Target, an Hpt domain-containing protein from Bauldia: MSLHDAPPATSRRRLDAHRRPPIDMEHLKRQTFGDAELERRVLALFSREALRLVEKLKTTEAIDQRREVAHAIVGSARNVGAFPMADLAAQIEQSHAPVAGRLKALEQSVARTRDFISQYLGEG

Starting nanobody binder, numbered sequentially along the chain: EVQLVESGGGLVQAGGSLRLSCAASGFTIRDYGVTWYRQAPGKEREWVAAIIREDFTYYADSVKGRFTISRDNSKNTVYLQMNSLKPEDTAVYYCNVPESETKKNSESYWGQGTQVTVSS

Predicted starting complex, target first:
Amino acid sequence: MSLHDAPPATSRRRLDAHRRPPIDMEHLKRQTFGDAELERRVLALFSREALRLVEKLKTTEAIDQRREVAHAIVGSARNVGAFPMADLAAQIEQSHAPVAGRLKALEQSVARTRDFISQYLGEG
Amino acid sequence: EVQLVESGGGLVQAGGSLRLSCAASGFTIRDYGVTWYRQAPGKEREWVAAIIREDFTYYADSVKGRFTISRDNSKNTVYLQMNSLKPEDTAVYYCNVPESETKKNSESYWGQGTQVTVSS
């Protein structure tokens, strides 16, 4: 078995085209030097910060402030390997058009990422 | 020999600044995450700040915006710049390189600490 013994492969493969993991854990492991305690600290802090920032983004009307908040999300998400979230935030950062749909997508990505972190840390 | 040595503590007035150093010898600090902790008398050790690969940084809520962790790999040293100090920051500060399963000198995870005292 070469695929890390991933038994529900059929279910995972049917959904892989539309779903990246919320956090690339191999990336995070590299960033934290394989230090499990540091990894858990980083995840907990990121989970709170991501929520804070997306809520701030929802109430930000000035375009310059919106870009600044979106930029912060991009940076922190890329750092921990939350690449789907980072991509959505980058689309908002770069947009000159109304962003309501993109903001909803980002909110959902934040929620999904936070749920993943909660389960990973055993807070479920 | 593998060591971490903290220095730079002292007595400072509230609102003041100090820079702590965590100097590593016997291993390359660049290859590890480095964490600062502090412990006040009668309290549990508190996580303060960490620096990870590519020098990304993380801070406890109580110090965010006031403290800055950084790394100078040419000096094999991590710094904690502490600004706007408050009496509540009074503690012994420790740097820590968490145990690595791949390193044979795992016994050097903690220094002896450096005292920071902030008077009002």

All structures and outcomes here come from computed predictions of the interface, and no affinity is measured.

## Mutant 1: Y58->W

Binder Y58, in CDR2, rests against the target's V42 and L45 and hydrogen bonds to its N79. With tryptophan here, the mutant ranks far lower than the starting design, which remains the baseline. No reliable binding pose emerges. The broader indole lacks tyrosine's hydroxyl and may fit poorly between these helical residues.

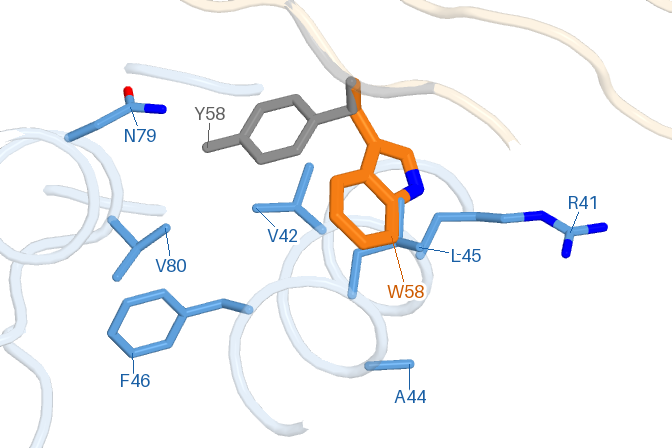
Y58->W overlaid on the baseline pose near target V42, L45 and N79, with the old side chain gray, the new one orange and target residues blue. Throughout, dashed lines are the polar contacts of just the one model drawn; the text follows the consensus of the predictions, so the two can differ.

## Mutant 2: G33->A

In CDR1, binder G33 only grazes target F33 and L38. Alanine is predicted to stabilize the complex, and it is carried into the new baseline. Its methyl group lies against target F33, probably filling a small hydrophobic gap. It may also steady the backbone, being less flexible than glycine.

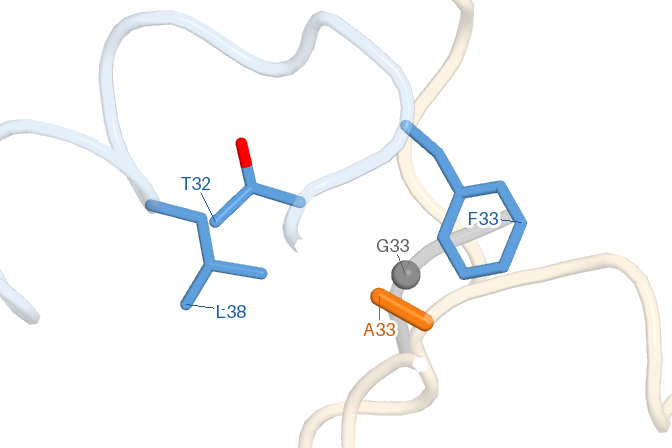
G33->A beside target T32, F33 and L38.

## Mutant 3: F56->W

Binder F56, in CDR2, leans on target N79. The tryptophan mutant is expected to be a much weaker binder and is set aside. W56 reaches target Q31 and V80 as well as N79, but binder R53 loses its backbone-to-backbone hydrogen bond with target Q31, and binder Y58 loses its bond to N79. The larger ring seems to make room at its neighbors' expense.

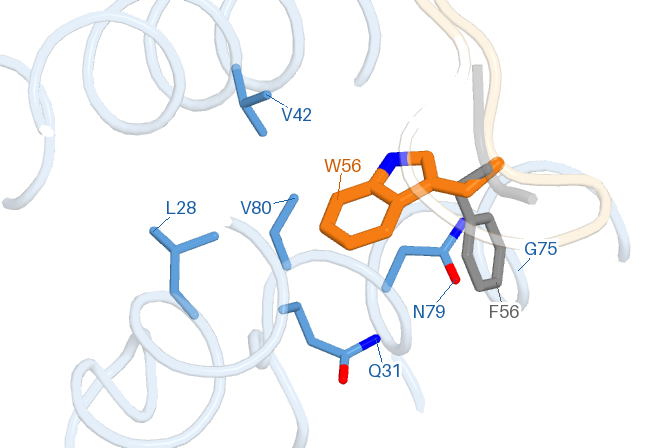
F56->W among target residues including Q31, N79 and V80.

## Mutant 4: F56->N

Here the phenyl ring that meets target N79 gives way to a small amide. The ranking is essentially unchanged, and the baseline keeps F56. N56 both touches N79 and hydrogen bonds to it, while binder Y58's bond to N79 disappears. One polar partner apparently stands in for another, which suggests that position 56 need not be aromatic.

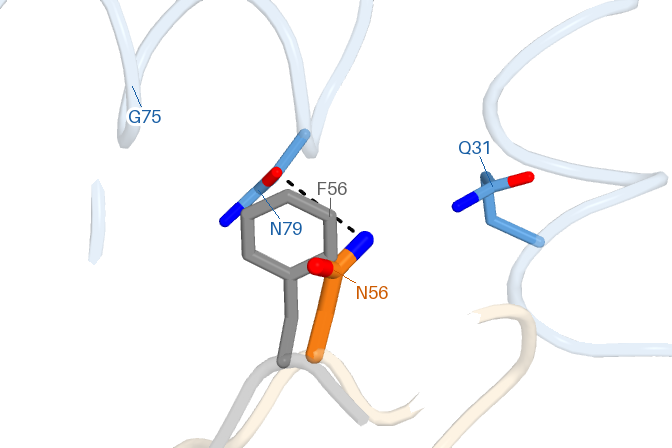
F56->N with target Q31, G75 and N79.

## Mutant 5: A50->G

Binder A50, in CDR2, sits at the edge of contact with target L38. Removing its methyl group is predicted to destabilize the complex, so alanine stays. G50 has no consistent partner on the target, and a new hydrogen bond from binder Y37 to target E37 does not compensate. Glycine may leave a cavity beside L38 or loosen the binder's strand.

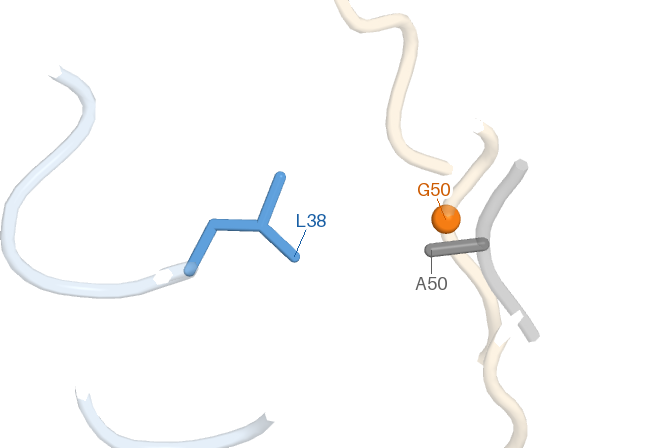
A50->G opposite target L38.

## Mutant 6: A33->M

Methionine replaces binder A33, whose methyl group meets target F33. This mutant ranks far below the baseline and is dropped. The complex no longer has a well-defined arrangement. Methionine is hydrophobic and flexible, but it is probably too long for the space beside target F33 and L38.

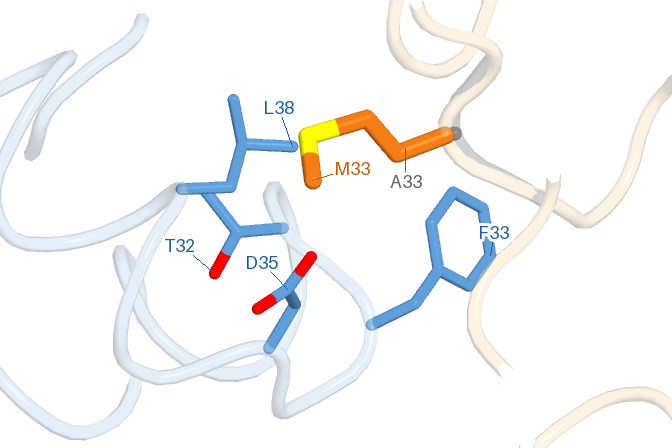
A33->M overlaid on the baseline pose, with target T32, F33, D35 and L38.

## Mutant 7: Y32->Q

Binder Y32, in CDR1, makes only glancing contact with target F33. Glutamine is predicted to destabilize the complex severely, and Y32 is retained. Q32 is just as marginal a partner for F33, and binder R53 even gains a hydrogen bond to target Q31, so the contacts do not explain the drop. The tyrosine might instead support the shape of the binder's own loops.

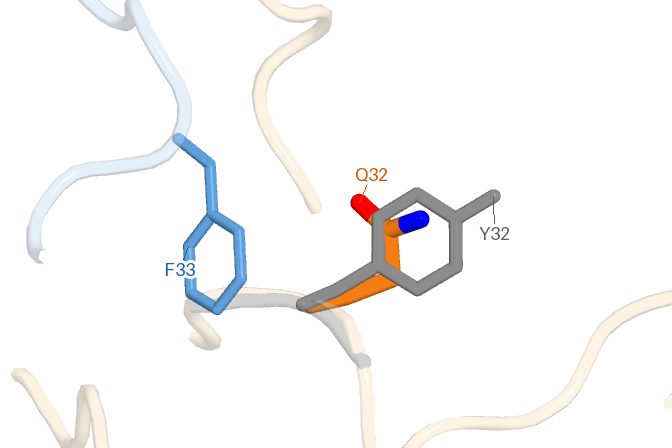
Y32->Q near target F33.

## Mutant 8: A33->W

This substitution puts an indole where binder A33 touches the ring of target F33. A much weaker binder is expected, and the baseline stands. The prediction settles on no dependable pose. Two aromatic rings can pack well given room, but tryptophan's bulk here likely holds the proteins apart.

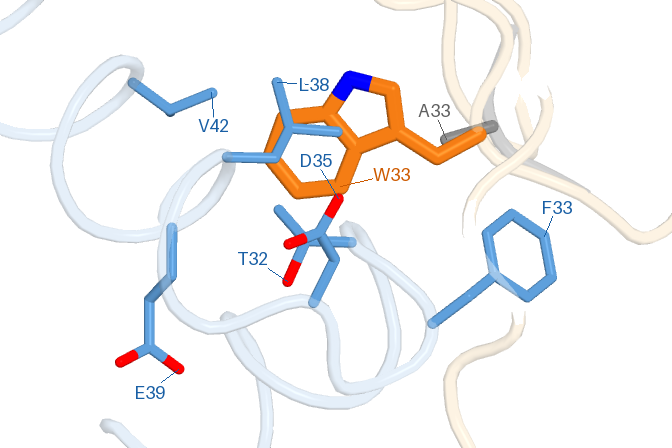
A33->W superimposed on the baseline pose, facing target residues including F33, D35 and L38.

## Mutant 9: Y58->M

Methionine takes the place of binder Y58, the partner of target V42, L45 and N79. The mutant ranks much lower and is not kept. It cannot be placed on the target with confidence. Methionine offers neither a rigid, flat face nor a hydroxyl, so hydrophobic character alone seems insufficient.

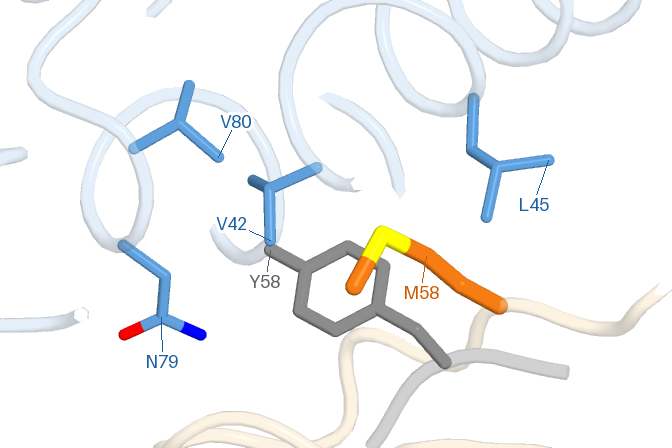
Y58->M with target V42, L45, N79 and V80.

## Mutant 10: D31->E

Binder D31, in CDR1, just brushes target F33, and glutamate extends it by a methylene. The mutant ranks about level with the baseline, which keeps D31. E31 is equally peripheral. Elsewhere, binder A50 settles against target L38 while binder A33 loses contact with target F33. Keeping the same charge at the rim of the interface probably disturbs little.

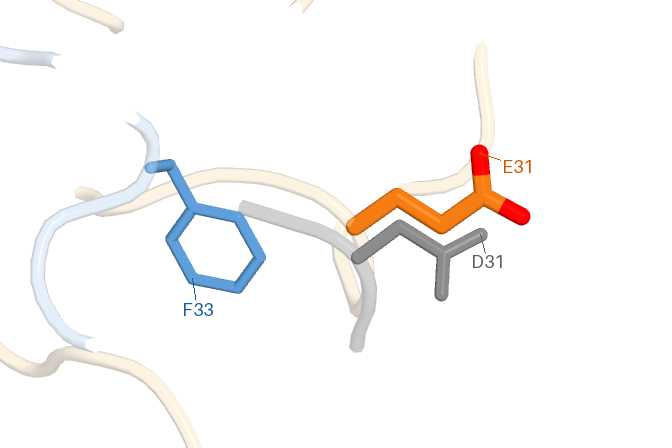
D31->E near target F33.

## Mutant 11: Y58->V

Valine is a short, branched replacement for binder Y58, which spans from target V42 and L45 to N79. It is predicted to destabilize the complex greatly, so Y58 stays. Again there is no credible pose. With larger, flexible and smaller replacements all ranking far lower, the site appears to favor tyrosine's combination of shape and polar tip, though these mutants do not separate the two.

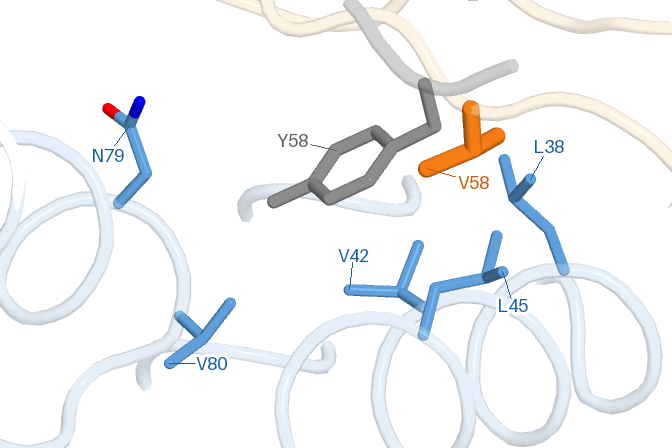
Y58->V with target L38, V42, L45, N79 and V80.

## Mutant 12: A33->I

Binder A33, lying against target F33, becomes isoleucine. The mutant falls far lower in the ranking and is discarded. Its position on the target is unresolved. Isoleucine branches right next to the backbone, and it probably overfills the same tight space as methionine and tryptophan.

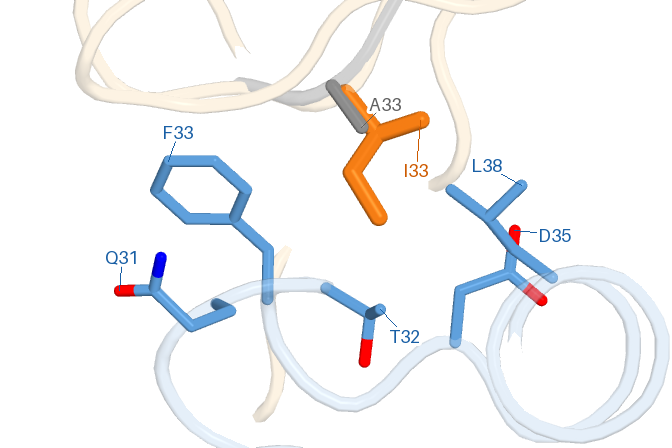
A33->I overlaid on the baseline pose, with target Q31, T32, F33, D35 and L38.

## Mutant 13: I52->S

In the baseline, CDR2 residue I52 nestles against target Q31 and L38. Serine is expected to make a far weaker binder, and isoleucine is kept. No trustworthy pose remains. A small polar side chain probably cannot cover L38 as isoleucine does, removing hydrophobic packing that helps seat CDR2.

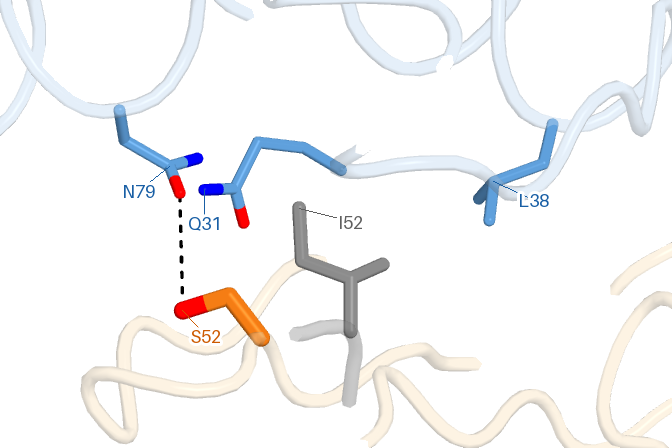
I52->S with target Q31, L38 and N79.

## Mutant 14: R53->Y

Binder R53, in CDR2, lies along target R30, Q31 and F33. It hydrogen bonds to the backbone of R30, and its own backbone pairs with that of Q31. The tyrosine mutant ranks lower, leaving R53 in place.

Y53 preserves the backbone pairing and the packing on Q31 and F33, but no longer engages R30. Binder A50 gains contact with target L38 as binder A33 parts from target F33. That exchange also accompanies the neutral D31->E, so losing arginine's long reach to R30 is the likelier cost.

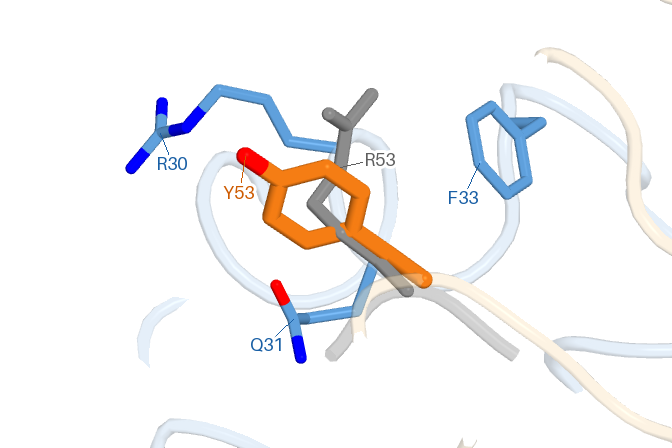
R53->Y alongside target R30, Q31 and F33.

## Mutant 15: A33->P

Proline replaces binder A33 at its contact with target F33. The complex is predicted to be strongly destabilized, and A33 is retained. P33 touches both F33 and L38 on the target, but binder R53 loses its hydrogen bond to the target R30 backbone. Proline's ring may crowd the site or distort the binder's backbone, outweighing the added packing.

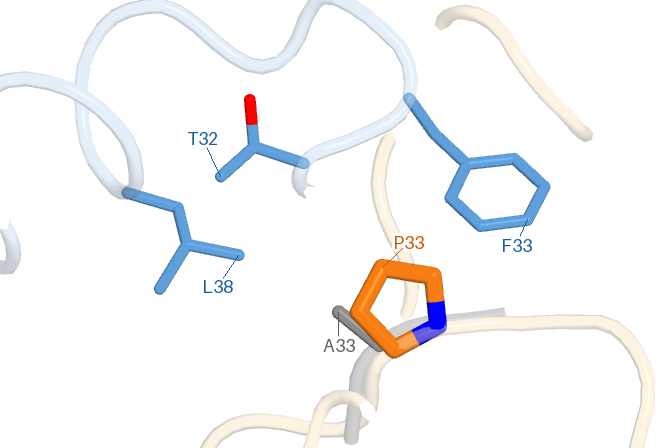
A33->P beside target T32, F33 and L38.

## Mutant 16: P98->R

Binder P98, in CDR3, rests on target D35. With arginine, the mutant is expected to be a stronger binder, and it becomes the baseline, carrying both A33 and R98. R98 forms a salt bridge with D35 and lies against both D35 and target E37. Binder A50 now meets target L38, while binder A33 loses its contact with target F33. The gain likely comes from bringing a positive charge to an acidic patch that proline could only touch.

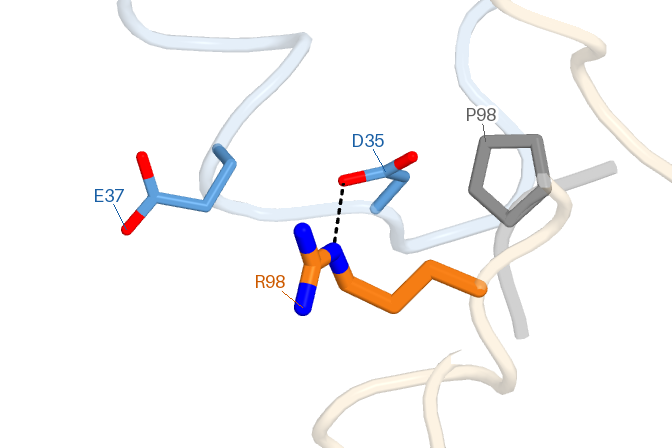
P98->R with target D35 and E37.

## Mutant 17: F56->W

Tryptophan again replaces binder F56 against target N79, now with R98 present. The mutant ranks far lower than the baseline and is not adopted. W56 again contacts target Q31, N79 and V80. Binder R53 gains a different hydrogen bond to Q31 but loses their backbone pairing, and the contacts of binder I52 with Q31 and binder A50 with target L38 disappear. The backbone pairing breaks in both W56 mutants, suggesting that the indole pushes CDR2 out of position.

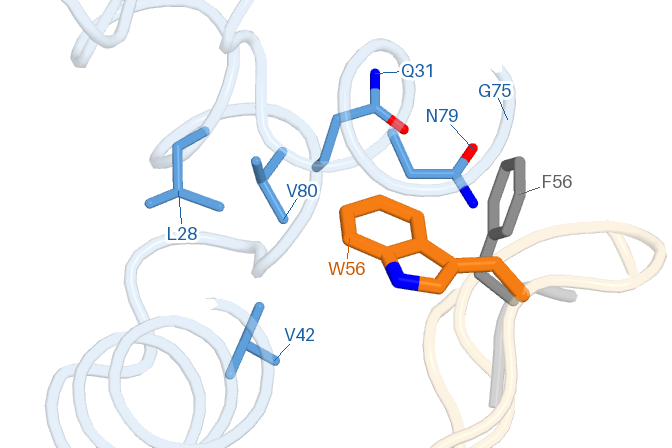
F56->W in the R98 background, among target residues including Q31, N79 and V80.

## The best design

The best design combines G33->A and P98->R. It ranks far higher than the start, and its interface is predicted with confidence.

Final sequence: EVQLVESGGGLVQAGGSLRLSCAASGFTIRDYAVTWYRQAPGKEREWVAAIIREDFTYYADSVKGRFTISRDNSKNTVYLQMNSLKPEDTAVYYCNVRESETKKNSESYWGQGTQVTVSS

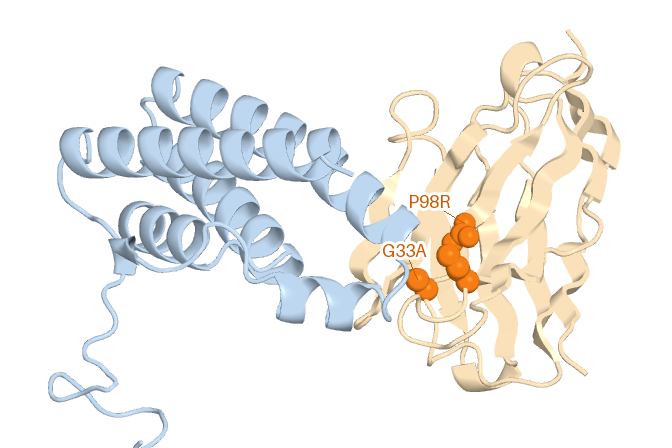
The whole final complex, with the target pale blue, the binder pale orange and the substituted side chains A33 and R98 as orange spheres.

## What this target wants

The predictions favor a closely fitted CDR2. Binder Y58 covers target V42 and L45 and hydrogen bonds to N79, while A50 and I52 supply small and branched hydrophobic side chains against target L38. Binder R53 is preferred as a long hydrogen bond donor that reaches the target R30 backbone while keeping the backbone pairing with Q31. Binder position 56 accepts phenylalanine or asparagine.

In CDR3, the predictions favor a positive charge at 98, facing target D35 and E37. In CDR1, they favor alanine at 33 and tyrosine at 32, although neither has a firm target contact in the final model, and either acidic residue serves at 31.

Other modelled contacts are untested by substitution. Framework W47 lies on target R41 and L45, and binder D61 and K64 form salt bridges with target R48 and E49, respectively. In CDR3, E101 pairs backbones with target G34 and touches A36.

The predictions argue against bulk or proline at binder position 33, tryptophan at 56, replacing Y32, R53 or Y58, and trimming A50 or I52. Extra contacts are a poor trade when they appear to displace the CDR2 hydrogen bonds to the target's backbone.